# A nanobody against a DUF4258 domain-containing protein

Our target is a DUF4258 domain-containing protein, with this sequence: MSKVTYTEHLRLRLKVRKIPKEYPAKIYENPEQNFFDNAEQRRIAVKKLYYNKKMRNMMIVYDENDGFAEIVTIHPISDEKIVNRVISGRWIKNE

Our binder is a nanobody, or VHH, which starts as: EVQLVESGGGVVQPGGSLRLSCVASRITFRLLDVAWYRQTPGNQRDWLATILSSGATGYADSVKGRFTVSRDNAKNTVYLQMNSLRPEDTALYYCRDLVTNYWGQGTLVTVSS

In silico complex, binder last:
């Protein structure tokens, strides 16, 4: 199992945006969608979670190396934006 | 490698409806990520609508509210429901597998009065 750490930027974002502290790890550990961001060269995971009174796609940006994951940021993202990132070729689905 | 076959095209009057199908074969252990495109003579293929394996959908502005993408996972099939068709919707319609980037052969839709 990979060990998960949060960057200082992520910790601040969780506080400022009132996102539950467990959400980034929850998304990393059991994602519904995974991508590689070809523009930023980072990994993306997405999972629907309860936030601001409804279920929303919550995305994380993270790096992974030798069984270690560092989660950099979290924010909601719409289905339409996910589709646009894939269609443009920016986000690549791994299989 | 994935193989895609479109069907359901035909001739329809303006205001009419058609449902296109994109049937996938040679897929192992994954759900479909499919985008629909159309092409008129002398032009590039235009993106219309997408459904991802997660269920996420997205639409081009030109078809929002008229076209709906959906899927039947048991049949490895994605559908494009086209309502309120217009003469400018006349085109060859293709589906594309977003994992492999393979295309189907296309199905022709003609909207004419």
């Amino acid at each position: 199992m990979s060990k998960v750490t949060y960057t200082e930027h992520l910790r601040l974002r969780l506080k400022v945006r009132k996102i539950p502290k467990e959400y980034p790890a929850k998304i990393y550990e059991n994602p519904e969608q995974n991508f590689f961001d070809n523009a930023e060269q980072r990994r993306i995971a997405v999972k629907k979670l309860y936030y601001n009174k409804k279920m929303r796609n919550m995305m994380i940006v993270y790096d992974e190396n030798d069984g270690f994951a560092e989660i950099v940021t979290i924010h909601p993202i719409s289905d339409e934006k996910i589709v646009n990132r894939v269609i443009s070729g920016r986000w690549i689905k791994n299989e | 490698e994935v193989q895609l076959v479109e069907s359901g095209g035909g001739v329809v009057q303006p205001g009419g409806s058609l449902r296109l199908s994109c049937v996938a074969s040679r897929i192992t252990f994954r759900l479909l990520d499919v985008a629909w495109y159309r092409q008129t003579p002398g032009n590039q293929r235009d993106w219309l609508a997408t459904i991802l394996s997660s269920g996420a959908t997205g639409y081009a502005d030109s078809v929002k509210g008229r076209f709906t993408v959906s899927r039947d996972n048991a049949k490895n099939t994605v559908y494009l429901q086209m309502n309120s068709l217009r003469p400018e919707d006349t085109a060859l319609y293709y589906c594309r597998d977003l994992v492999t980037n393979y295309w189907g052969q296309g199905t022709l839709v003609t909207v004419s009065s």

Residues are numbered sequentially along each chain, not by an antibody scheme. Every structure and every effect on binding here is a computed prediction, with nothing measured.

The site centres on a helical stretch of the target, with acidic D79 and E80 followed by hydrophobic I82, V83, V86 and I87. It also takes in Q33 on a strand and a loop carrying K93, N94 and E95. We compare each variant with the reference, meaning the best design so far, which for now is the starting nanobody.

## CDR3 and CDR1, facing the helix and loop

We begin with L98F in the binder's CDR3, where leucine rests against the target's I87. With L98F, the nanobody is predicted to grip the target far worse, and the model cannot place it reliably. Phenylalanine keeps the hydrophobic character, so the likely trouble is a rigid ring that needs more room.

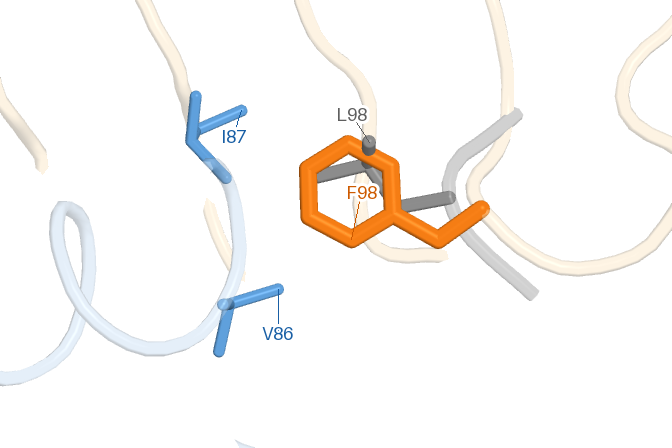
L98F laid onto the reference pose near the target's V86 and I87, with the old side chain gray, the new one orange and target residues blue. The close-ups each come from a single predicted structure, whose polar contacts are dashed; some don't hold up in repeat predictions, and the text doesn't count them.

Next comes R30K/V99R. The binder's R30, in CDR1, lies against the target's E95 and forms a salt bridge with it, while V99 in CDR3 touches the same glutamate. The thing to know about this pair is that it weakens the predicted interaction. Neither new residue keeps a stable contact. Positive charge near a glutamate is apparently not enough, though we cannot divide the blame between the swaps.

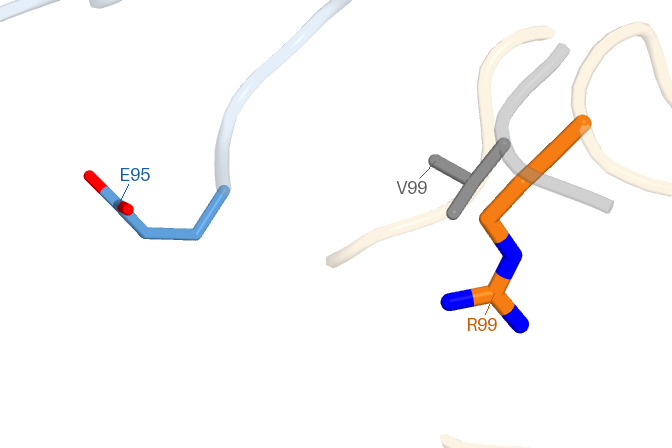
V99R beside the target's E95.

R30S changes that arginine alone, replacing the partner of the target's E95 with a short, neutral residue. Here the swap lowers predicted binding. Serine makes no lasting contact, presumably because it has neither the reach nor the charge.

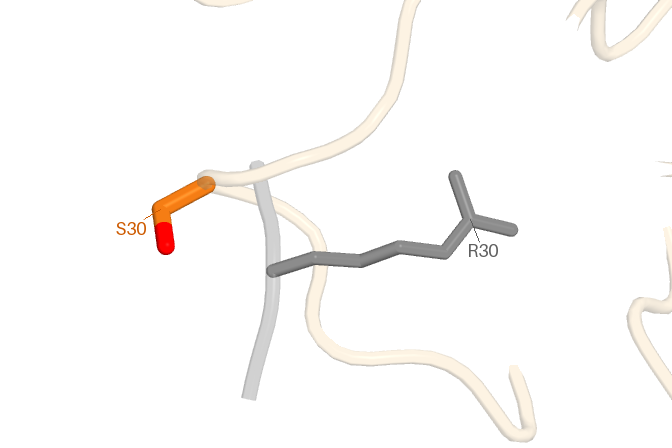
R30S, with the old binder laid onto the new pose and no target residue close enough to draw.

Now take G58S/L98Y. G58 in CDR2 only grazes the target's V83, and L98 sits against I87. If these swaps go ahead, the reference is expected to remain much the better binder. No dependable pose emerges. A second aromatic at position 98 fits the idea of crowding, although the serine may contribute too.

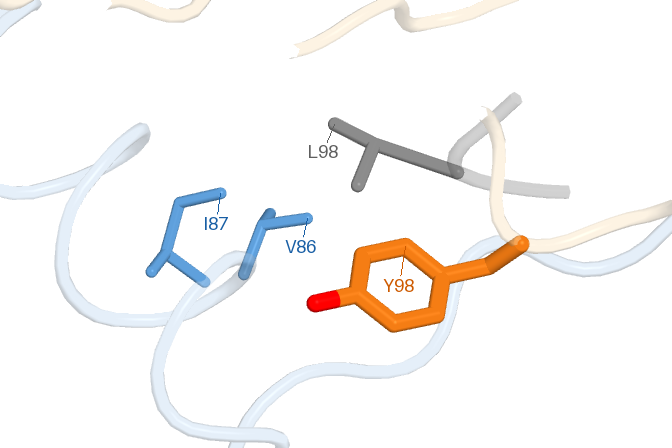
L98Y laid onto the reference pose near the target's V86 and I87.

R30K/D33N alters both of CDR1's salt bridges, from R30 to the target's E95 and from D33 to the target's K93. This variant's predicted binding falls far short of the reference, and its position on the target becomes uncertain. Asparagine resembles aspartate but lacks its charge, a plausible cost beside a lysine. With R30K also present, that remains a suspicion.

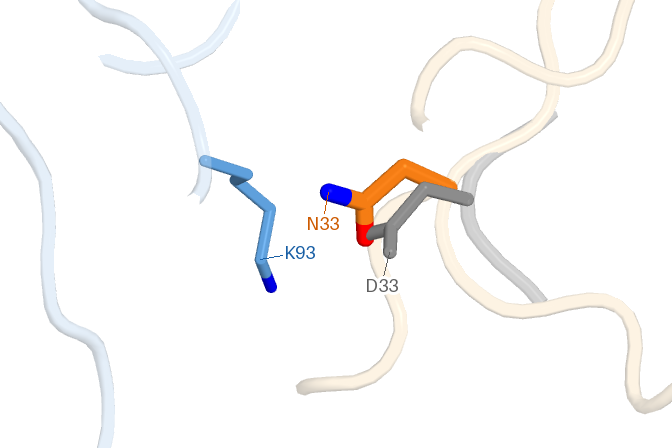
D33N laid onto the reference pose beside the target's K93.

## Around CDR2 and its neighbours

In F29G/T57K, we change a CDR1 phenylalanine with no regular target contact and a CDR2 threonine that brushes the target's D79, E80 and V83. It seems from the prediction that the pair is favorable to binding, and it becomes our reference.

G29 still stays clear of the target, and K57 brushes the same residues as before, so the contacts do not explain the gain. Lysine might suit the nearby acids, or glycine might let CDR1 settle differently. We cannot credit either swap alone.

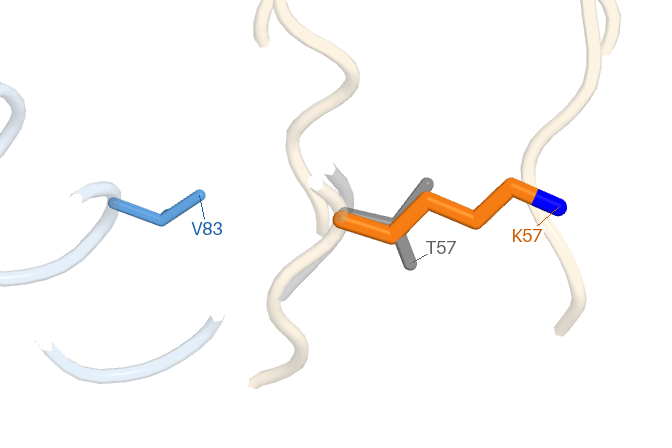
T57K near the target's V83.

On that new background we try L52I/S53R in CDR2. L52 leans on the target's V83, and S53 donates or accepts a hydrogen bond at the target's K93. With these swaps, the binder is predicted to hold on far less well, and no convincing pose is found. A long, positive arginine next to a lysine could bring both crowding and repulsion, but the isoleucine may share responsibility.

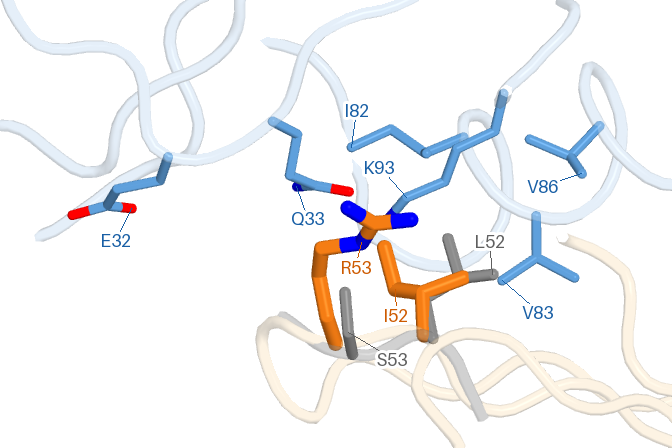
L52I/S53R laid onto the reference pose among the target's E32, Q33, I82, V83, V86 and K93.

D33V returns to the CDR1 aspartate that lies against the target's K93 and pairs with its charge. What matters about D33V is that it greatly weakens the modelled interaction, leaving no trustworthy pose. This time the swap stands alone. Valine offers lysine neither a charge nor a hydrogen bond, which supports our earlier suspicion that the acid is important.

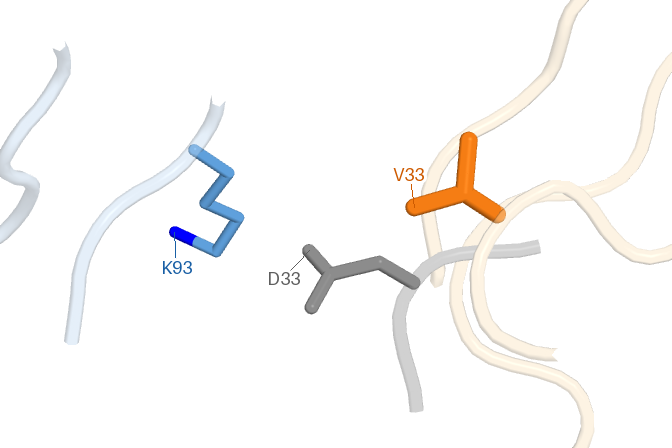
D33V beside the target's K93.

Then we have T50F/V99E. In the current reference, CDR2's T50 contacts the target's V83, while CDR3's V99 just skims K93 and N94. Here the swaps sharply lower predicted binding, and the model settles on no clear arrangement. The ring may crowd the helix, or the glutamate may be repelled by the target's E95. This variant cannot separate those explanations.

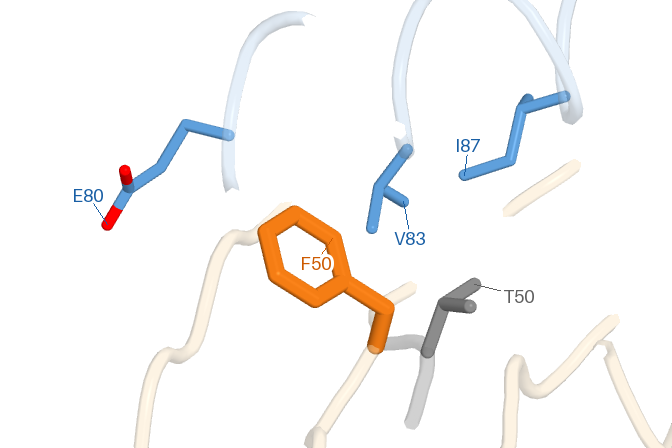
T50F near the target's E80, V83 and I87.

## The face against the target's helix

L98F comes up again, now alongside G29 and K57, with the leucine still against the target's I87. If it goes ahead, the reference is predicted to stay the better binder by a wide margin. Once more the placement is unreliable, so the changed background does not appear to make room for a ring.

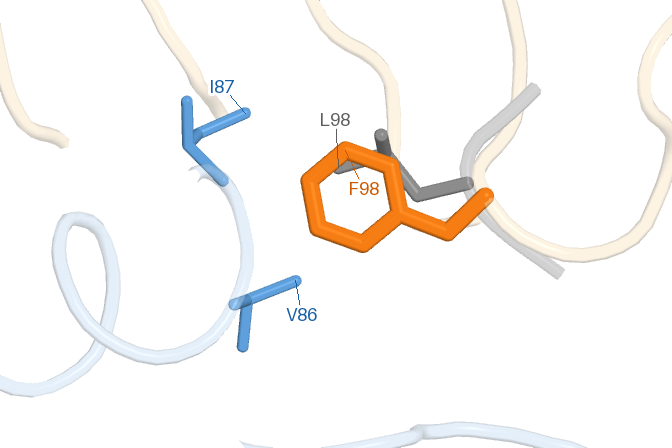
L98F laid onto the current reference pose near the target's V86 and I87.

K57Y replaces the CDR2 lysine that lightly touches the target's D79, E80 and V83. The variant's computed binding underperforms the reference. Tyrosine still skims D79 and V83 but no longer E80, and the binder's S53 loses its hydrogen bond to K93. A flexible positive side chain may suit this acidic edge better than a ring, although that does not prove lysine caused the earlier gain.

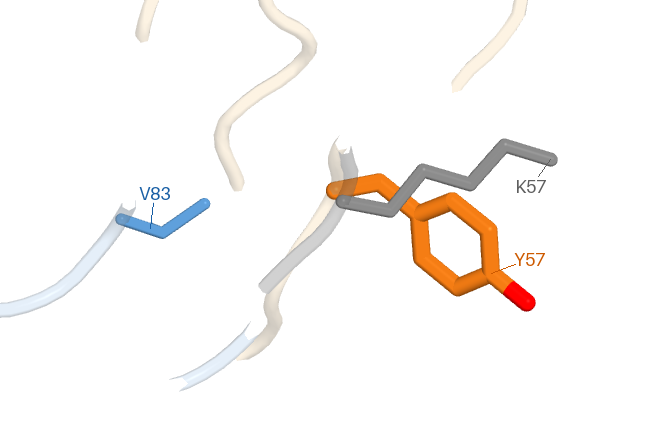
K57Y near the target's V83.

L98V shortens the CDR3 leucine that meets the target's I87. According to the model, this swap is favorable to binding, and we carry it forward with F29G/T57K as the reference.

Valine itself only grazes the target's V86, but the binder's T50 regains the contact with I87 that it had at the start. Less bulk at position 98 may let the neighbouring surface seat better on the helix. That reading also fits the poor showing of the aromatic variants.

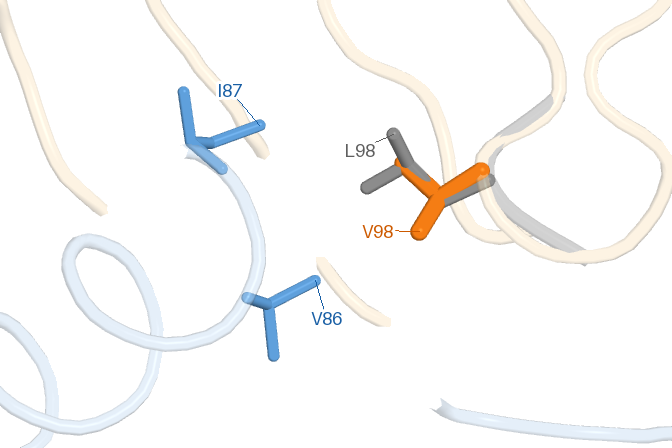
L98V near the target's V86 and I87.

## The tip of CDR2 and the target's strand

L52I/G55I changes the leucine against the target's V83 and a glycine that scarcely reaches D79. With this pair, the nanobody's predicted grip is worse.

Yet the new contacts look generous. I52 meets the target's V83 and V86, while I55 nestles among Q33, F35, V46 and I82 and makes backbone hydrogen bonds with K48 and N57. The binder's S53 trades its bond with K93 for one with Q33, and S54 trades Q33 for a backbone hydrogen bond with K48. D33 also stops lying against K93. The binder seems to have shifted, and what it gains may not repay the loosened hold on that lysine.

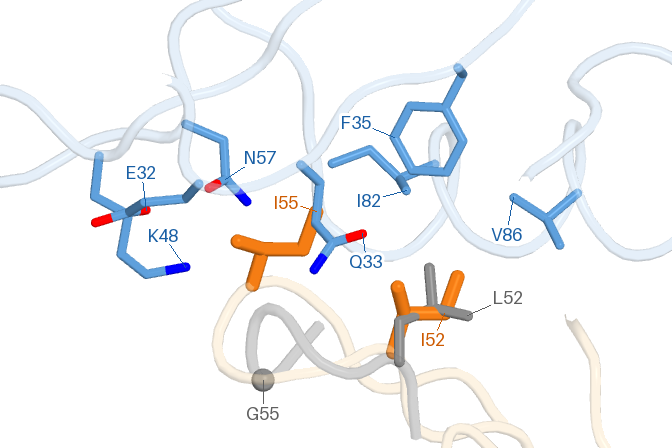
L52I/G55I, with the old binder laid onto the new pose, near the target's E32, Q33, F35, K48, N57, I82 and V86.

S54Y enlarges the CDR2 serine that touches the target's Q33 and hydrogen-bonds to it. The point about S54Y is that it weakens the predicted interaction. Tyrosine lies against E32 and Q33, but the hydrogen bond is gone. Its hydroxyl probably sits too far out to do the serine's job.

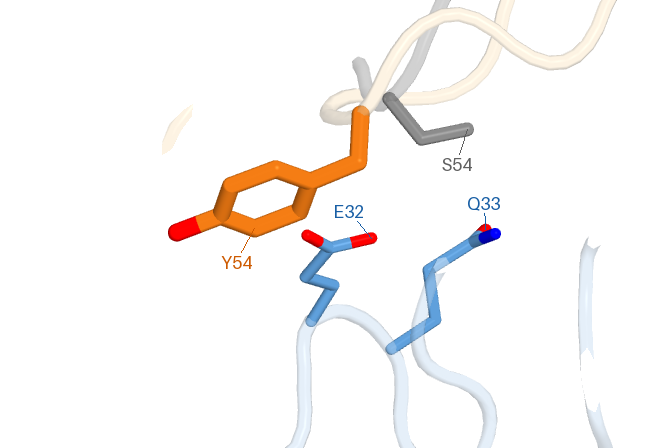
S54Y beside the target's E32 and Q33.

## Facing the target's loop and helix

R30E reverses the charge of the CDR1 arginine, which in this reference rests on the target's E95 without a salt bridge. Here predicted binding drops steeply. The new glutamate sits close to E95, and the binder's V99 loses its own contact with that residue. Repulsion is the likely cause, and would explain why an acid costs more than neutral serine did earlier.

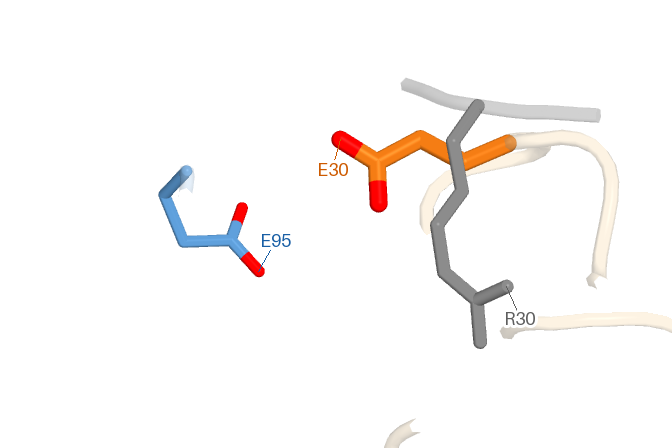
R30E beside the target's E95.

T50W puts tryptophan in place of the CDR2 threonine nestled against the target's V83 and I87. Should it go ahead, the reference is expected to remain by far the better binder. The model finds no secure pose. Together with the T50F pair, this single swap suggests that there is little room for a ring here.

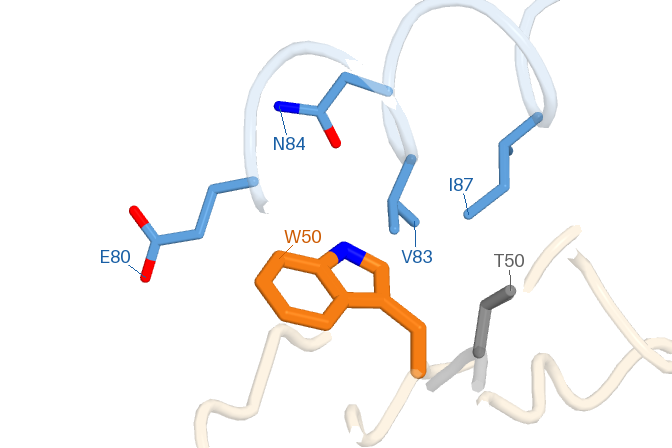
T50W among the target's E80, V83, N84 and I87.

## What this target wants

The best design overall is F29G/T57K/L98V, with this sequence: EVQLVESGGGVVQPGGSLRLSCVASRITGRLLDVAWYRQTPGNQRDWLATILSSGAKGYADSVKGRFTVSRDNAKNTVYLQMNSLRPEDTALYYCRDVVTNYWGQGTLVTVSS

It is predicted to bind far better than the starting nanobody, with moderate confidence in the modelled interface.

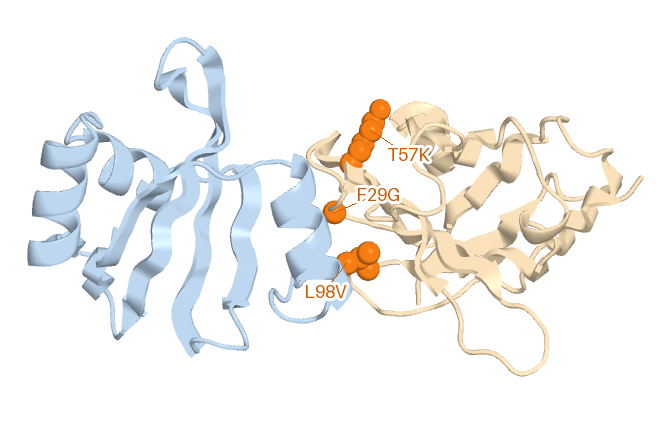
The final complex, with the target pale blue, the binder pale orange and the changed positions 29, 57 and 98 as orange spheres.

Against the target's hydrophobic V83 and I87, the predictions favor a close fit, supplied by the binder's W47, T50 and L52. They favor compact side chains at positions 50 and 98, with valine preferred to leucine at 98. At the helix's acidic end, the binder's A56 meets D79 and its framework K64 forms a salt bridge with E80, though neither these nor W47 were varied. Lysine is preferred to tyrosine at 57, while G29 has support only in combination with K57.

For the target's loop, the predictions favor aspartate at binder position 33 to pair with K93, and arginine at 30 facing E95, with V99 lying along K93, N94 and E95. Small polar side chains suit positions 53 and 54, where serines hydrogen-bond to the target's K93 and Q33.

The predictions argue against rings at 50, 54, 57 or 98, an acid at 30, and removing the charge at 33. They also caution against adding contacts at the tip of CDR2 at the expense of the hold on the target's K93.